Q: What are the two proteins, and how does the starting design sit?

A: The target is a cystatin domain-containing protein from a flowering plant, and the design is a 67-residue minibinder with two helices.

Target: MAFSASFSRSFSLLVIFSFLSLRFSSALRPGGRSAIPNVKSNTEVQDLGKFCVEKYNQVHDSRLVFSEVVQGERQVVSGMKYYLLIEAKDGDVLKKFDAVVVVQAWRHSKQMLSFSPSTD

Starting binder: SEAKIRDLENILRIVKRNIRLTREEIRRLEREGGSEAIIRALKRTLRDYLEMREYLERKIERLKAAQ

Structure prediction before any mutation:
Amino acid sequence: MAFSASFSRSFSLLVIFSFLSLRFSSALRPGGRSAIPNVKSNTEVQDLGKFCVEKYNQVHDSRLVFSEVVQGERQVVSGMKYYLLIEAKDGDVLKKFDAVVVVQAWRHSKQMLSFSPSTD
Amino acid sequence: SEAKIRDLENILRIVKRNIRLTREEIRRLEREGGSEAIIRALKRTLRDYLEMREYLERKIERLKAAQ
């Protein structure tokens, strides 16, 4: 009885919150994530991947060596949000990392939101 | 290149759509007495989109002029 009532109340709140978020956040959802074309030859995206590795090294006192952004997606927000798959060397071992970074080029602003080992 | 210009034009279309939608949402909230905090956040978002639009337009213009 108590478990049933608690789960029902929690489920209803999640549904209501999700619905309200969709209704009031439409301007914050400029569309889905889309693939970045020609990632390997896109110097702006390659430079962004390098920035992510350098920022990670600075924050974590690490010595990863940037190699390449191998694929990525992006999303128009109030700027451009990038989801990058980055290859970088850790010593002699080539590893993959997932990075998320928001760029506002007109402000010369780059903000890395996350950088972590990729499971893929 | 032509492909790069087309890519930027696609992004610009999305930004223009989002400007329109953000303005509409601000107007709706102002009519309905919505949260001042939410309205301020949307106005900041709108300002960012307007700056992004200007940046994209200038970049497209420069690339077309360089052809």

Every structure and binding outcome here is computed, not measured. On binder helix 1, D7 forms a salt bridge with target R74, while I11 and I14 rest on target strand residues M80 and V76. On helix 2, Y49, M52 and Y55 cover the target's V77–G79 loop and its A105 and W106, while D48 and E51 pair with target R107. Each round mutates the parent, meaning the best design so far.

Q: Is binding gained or reduced with T22V/D48S/Y49V/M52Y?

A: Sharply reduced, the prediction says, and no reliable pose emerges. Serine cannot replace D48's salt bridge to target R107, and valine is much smaller than the Y49 that lay on target V77 and S78. Either could matter, but the mutations cannot be judged separately.

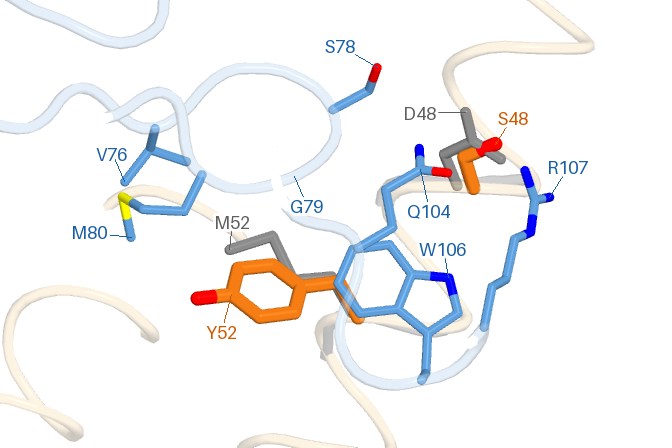
M52Y and D48S overlaid on the parent's pose near target G79, W106 and R107, with old side chains gray, new ones orange and target residues blue. The close-ups each come from a single predicted structure, whose polar contacts are dashed; some don't hold up in repeat predictions, and the text doesn't count them.

Q: Does D7Q/I11M/R17F/E25P improve binding, or is it a liability?

A: It's a major predicted liability, with no dependable pose. D7Q removes the charge facing target R74, and I11M alters the contact with target M80. R17 and E25 only grazed the target, though a proline could distort helix 1.

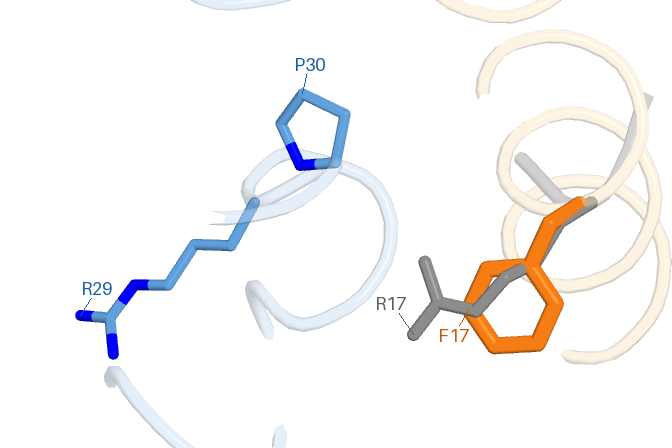
R17F overlaid on the parent's pose beside target R29 and P30.

Q: D7Q/L21W/T22L/Y55I: keep or toss, binding-wise?

A: Toss; modelled binding is far worse and the placement uncertain. The acid facing target R74 goes again, along with the ring against target A105 and W106. Bulkier residues at binder positions 21 and 22 might also crowd target A27.

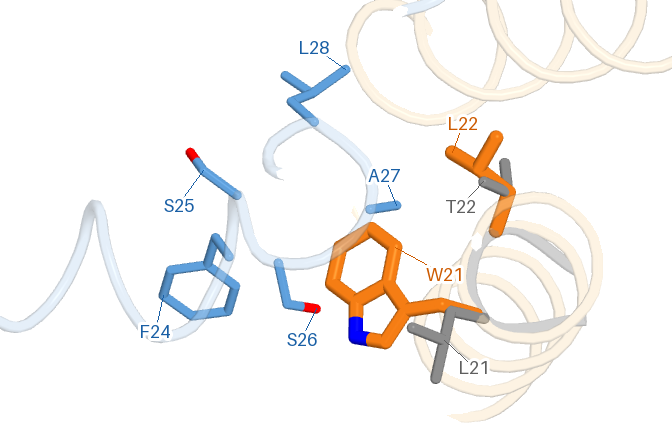
L21W and T22L overlaid on the parent's pose near target F24 through L28.

Q: Is binding gained or reduced with D7E/R40A/R44Q/T45D?

A: Gained, as predicted, so this becomes the parent. T45 only brushed target S78, whereas D45 forms salt bridges with target R23 and R29. E7 keeps the bridge to target R74. The pose shifts, and binder K59 loses its bridge to target E44. Adding an acid and shedding arginines plausibly suits this positive surface, though no single mutation can take the credit.

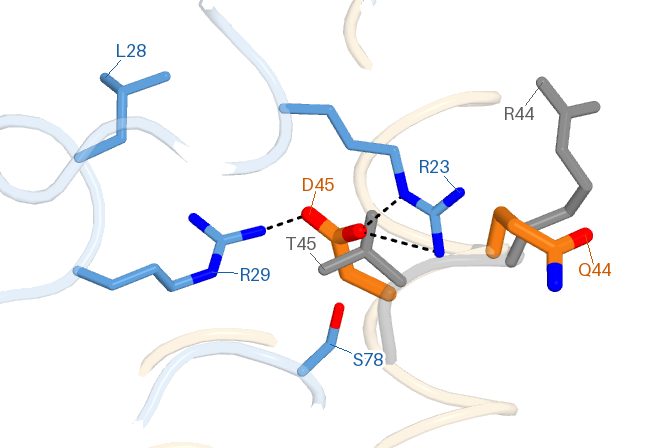
T45D and R44Q near target R23, R29 and S78.

Q: Does E7A/V15I/D48E/E51P improve binding, or is it a liability?

A: It's a severe computed liability, leaving no trustworthy pose. Alanine cannot pair with target R74, and proline replaces an E51 that hydrogen-bonded to target W106. D48E lengthens an acid that was engaging target R23, Q104 and R107. The blame could lie with any of them.

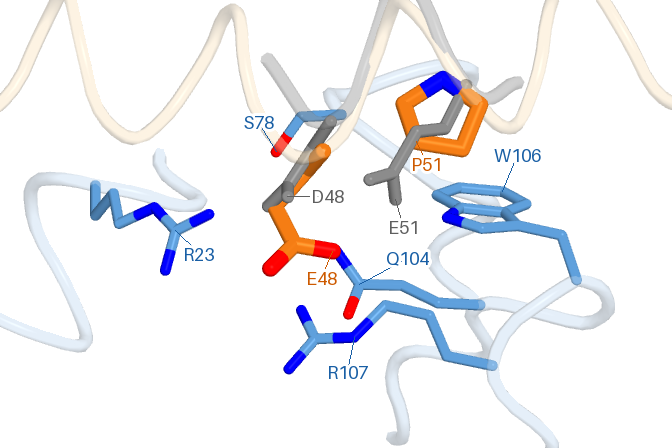
D48E and E51P overlaid on the parent's pose near target R23, Q104, W106 and R107.

Q: E7M/R17Q/L42I/Y49T: keep or toss?

A: Toss; predicted binding worsens. Y49 lay against target R29, V77 and S78 and hydrogen-bonded to the V77 backbone, but threonine only skims S78. M7 gives up the salt bridge to target R74, Q17 lacks R17's hydrogen bond to the target P30 backbone, and D45 lets go of target R23.

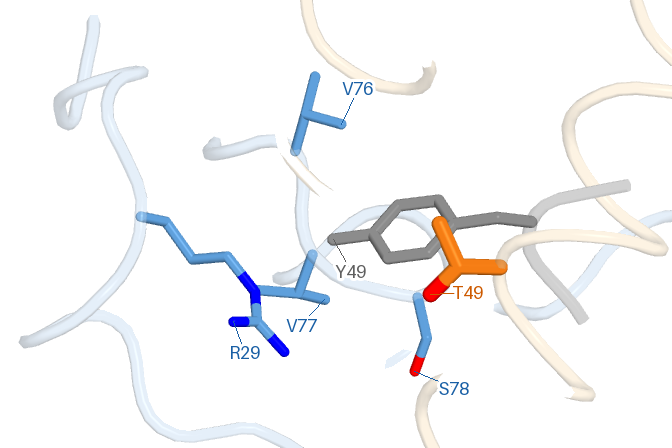
Y49T beside target R29, V77 and S78.

Q: Is binding gained or reduced with A41N/L42K/Y49F/E51W?

A: Reduced, in the model. F49 still covers target V77 and S78 but, lacking a hydroxyl, makes no backbone hydrogen bond. W51 likewise touches target W106 without E51's hydrogen bond, and N41 loses alanine's contact with target F19. Bulk alone seems not to replace those interactions.

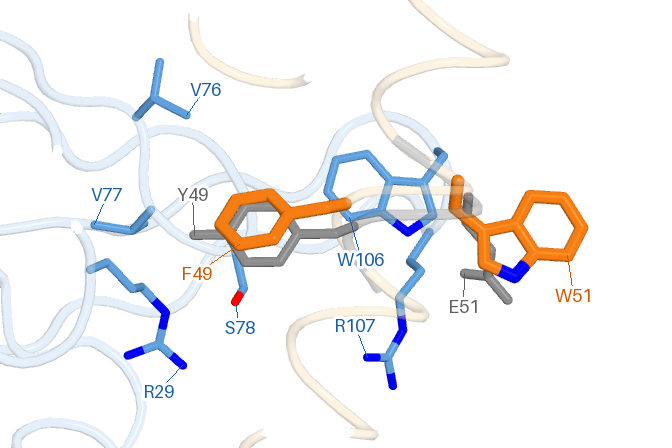
Y49F and E51W near target V77, S78 and W106.

Q: Does K4L/N18Y/A37L/Y49I improve binding, or is it a liability?

A: It's a large predicted liability. Y18 gains contacts with target R29, P30 and V77, and L37 settles on target F19, but I49 retains only target S78. The gains elsewhere may be unable to make up for losing Y49.

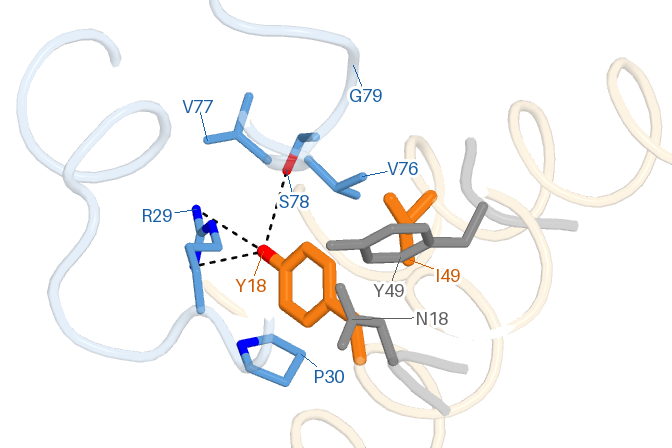
Y49I and N18Y near target R29, P30, V77 and S78.

Q: I11R: keep or toss?

A: Toss; binding is expected to fall steeply. I11 rested on target M80, whereas arginine finds no lasting partner and the pose shifts. A long, charged side chain probably suits that nonpolar patch poorly.

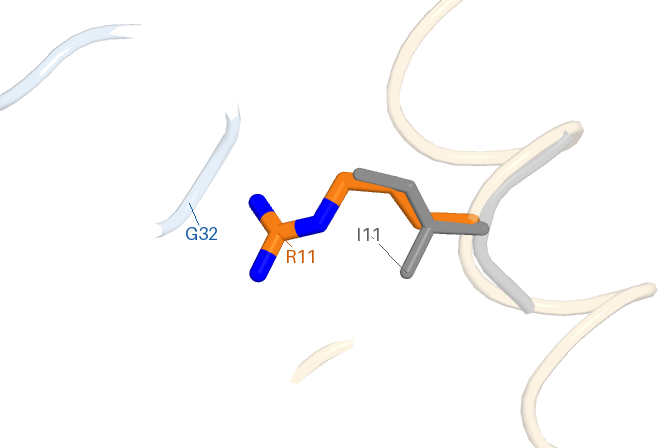
I11R near target G32, with the old binder overlaid on the new pose.

Q: Is binding gained or reduced with I11A/L42D/Q44D/Y55E?

A: Reduced, by prediction, and the binder sits differently. A11 leaves target M80 and E55 leaves target A105 and W106, while D42 hydrogen-bonds to target H108. Extra acids apparently do not compensate for those lost nonpolar contacts.

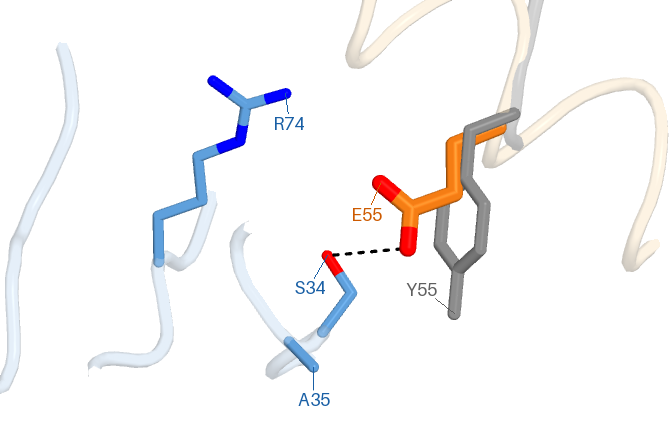
Y55E near target S34, A35 and R74, with the old binder overlaid on the new pose.

Q: Does M52F improve binding, or is it a liability?

A: It improves predicted binding and joins the parent. Phenylalanine touches target G79 and W106, just as methionine did. A rigid, flat ring may fit better between a glycine and a tryptophan. The gain comes even though the pose shifts and D45 loses its bridge to target R29.

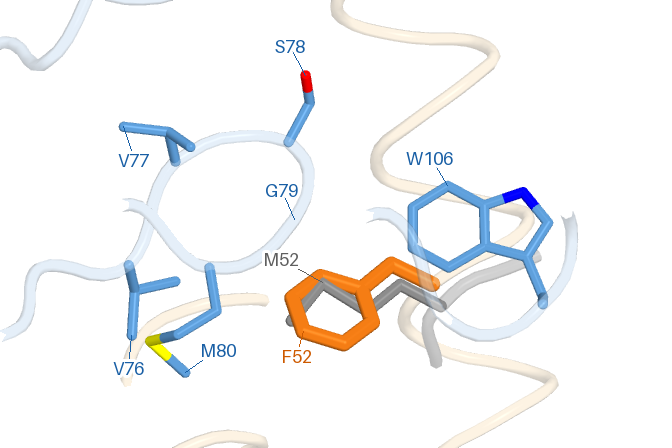
M52F beside target G79, M80 and W106.

Q: Y55I: keep or toss?

A: Toss; computed binding drops a long way. Tyrosine spanned target A105 and W106, while isoleucine reaches only W106. The ring's breadth probably matters, and a new contact between binder D48 and target W106 does not offset the loss.

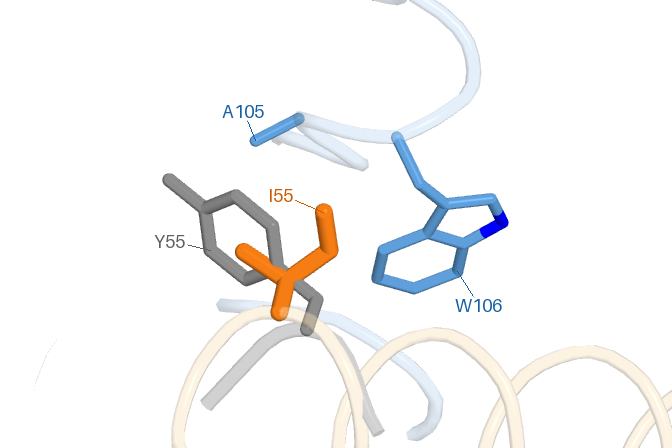
Y55I beside target A105 and W106.

Q: Is binding gained or reduced with N10H/I14V/E24R/A37I?

A: Gained, in the prediction, and these mutations carry forward. I37 lightly meets target F19 and L22, which A37 did not steadily reach. As the pose shifts, binder A41 settles on target F19 and binder Q44 on target R23. V14 stays on target V76, while H10 and R24 have no regular partner. A closer fit to that target helix may explain the gain.

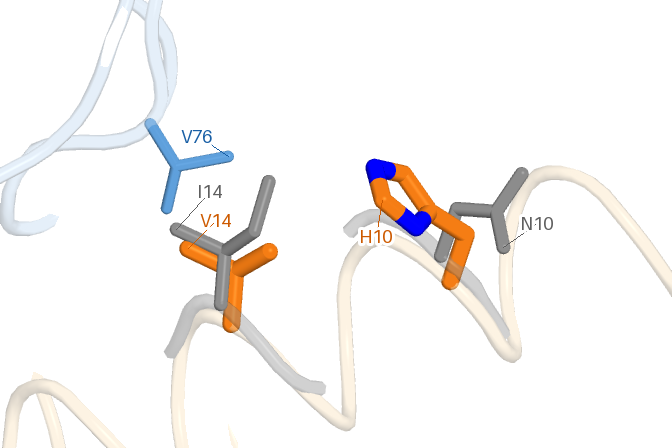
I14V and N10H with target V76.

Q: Does L21G/D48E/E51D/F52V improve binding, or is it a liability?

A: It's a heavy modelled liability, and no convincing pose remains. Glycine removes the side chain resting on target P30, and valine removes the ring against target G79 and W106. Both acids keep their charge but change their reach, which could disturb their hydrogen bonds.

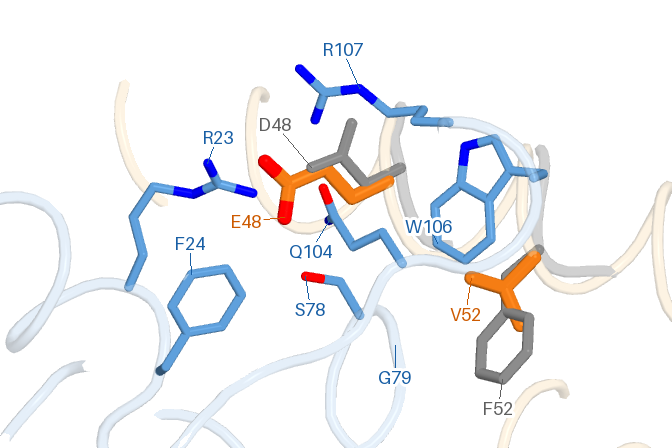
D48E and F52V overlaid on the parent's pose near target R23, G79, W106 and R107.

Q: E2R: keep or toss?

A: Either. Predicted binding is about the same, so the parent stays. Neither side chain at binder position 2 makes lasting contact with the target, which probably explains why reversing the charge matters so little.

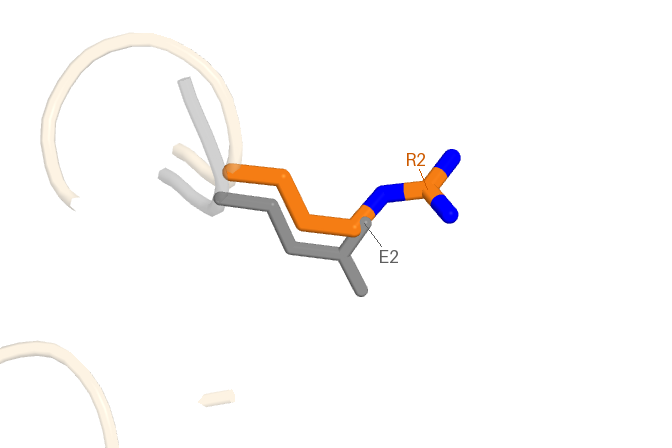
E2R, with no target residue close enough to draw.

Q: Is binding gained or reduced with E7D/F52Q/E61R/Q67L?

A: Reduced, as computed. D7 still pairs with target R74, and binder positions 61 and 67 stay out of contact, so F52Q is the likeliest cause. Glutamine still touches target G79 and W106 and adds a hydrogen bond to the G79 backbone, but that may be a poor trade for the ring.

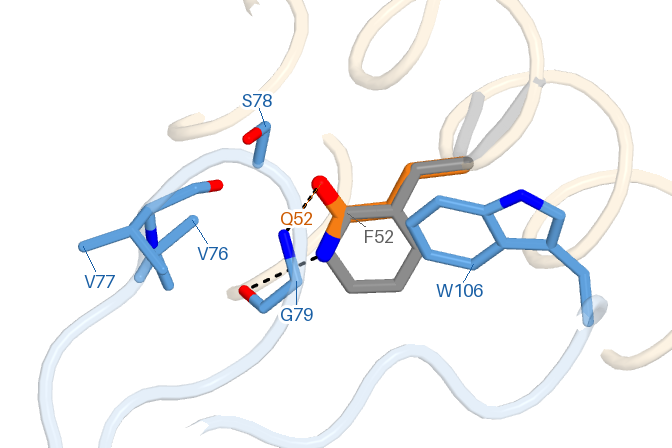
F52Q beside target G79 and W106.

Q: Does F52V improve binding, or is it a liability?

A: It's a serious predicted liability, enough alone to leave the pose unresolved. Valine is nonpolar but probably too short to fill the space between target G79 and W106, which methionine and phenylalanine both reach.

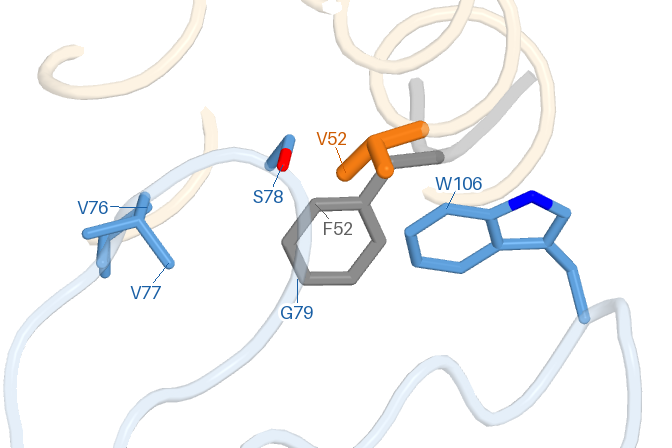
F52V near target G79 and W106.

Q: I11E/R17Y/I37M/L42F: keep or toss?

A: Toss; expected binding is much worse. E11 touches target V76 and M80, but puts a charge on a nonpolar patch, a likely cost. Y17 loses the hydrogen bond to the target P30 backbone, and M37 no longer reaches target L22.

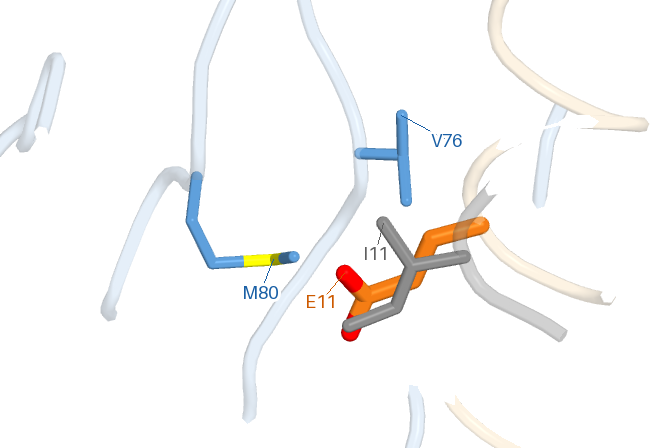
I11E beside target V76 and M80.

Q: Is binding gained or reduced with V15I/I37V/Y49A/E51D?

A: Greatly reduced, the model says. A49 keeps only a faint touch on target S78, D51 loses the hydrogen bond to target W106, and V37 falls out of contact. The salt bridges from D45 to target R23 and from D48 to target R107 also go. I15 leans more firmly on target V76, apparently too little to compensate.

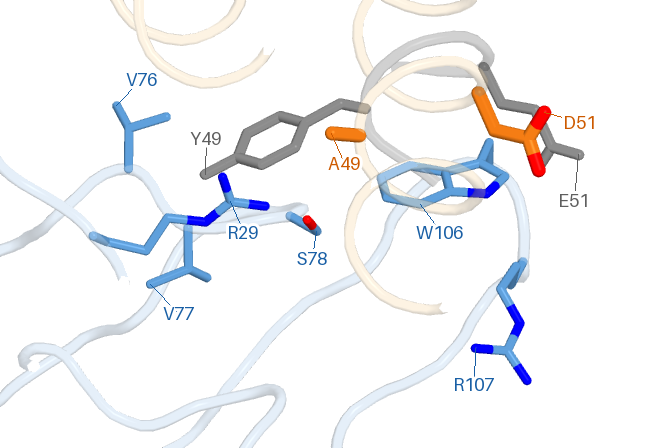
Y49A and E51D near target V77, S78, W106 and R107.

Q: Which design comes out best overall?

A: The one combining D7E/R40A/R44Q/T45D, M52F and N10H/I14V/E24R/A37I. It is predicted to bind far better than the start, with a confidently modelled interface in which D45 again bridges both target R23 and R29.

Final binder: SEAKIRELEHILRVVKRNIRLTRREIRRLEREGGSEIIIAALKQDLRDYLEFREYLERKIERLKAAQ

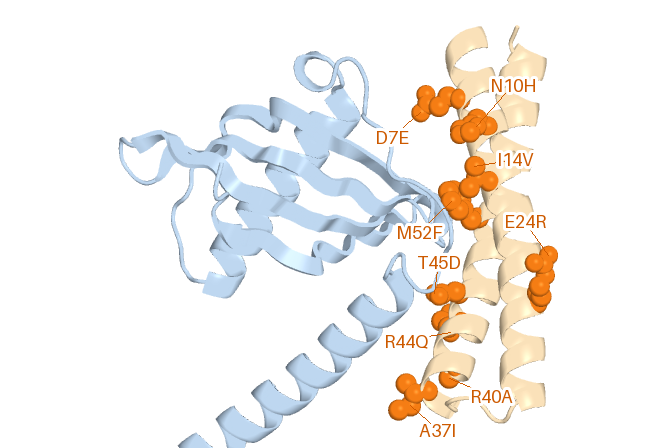
The final complex, with the target pale blue, the binder pale orange and side chains that differ from the start as orange spheres.

Q: What does this target want from a binder?

A: The predictions favor a nonpolar core flanked by acids. The clearest evidence comes from single mutations in the binder: phenylalanine at 52 against target G79 and W106, tyrosine at 55 across target A105 and W106, and isoleucine at 11 on target M80.

Combined mutations also support tyrosine at 49, with its ring on the target's V77–S78 loop and its hydroxyl available for a backbone hydrogen bond. They favor acids at 7 for target R74, at 45 for target R23 and R29, and at 48 for target R23 and R107, plus glutamate at 51 for target W106. Binder V14, L21 and A41 add nonpolar contacts, and R17 holds the target P30 backbone.

The predictions argue against shrinking the aromatic residues at 49, 52 and 55, placing a charge at 11, or removing the acids that face the target's arginines.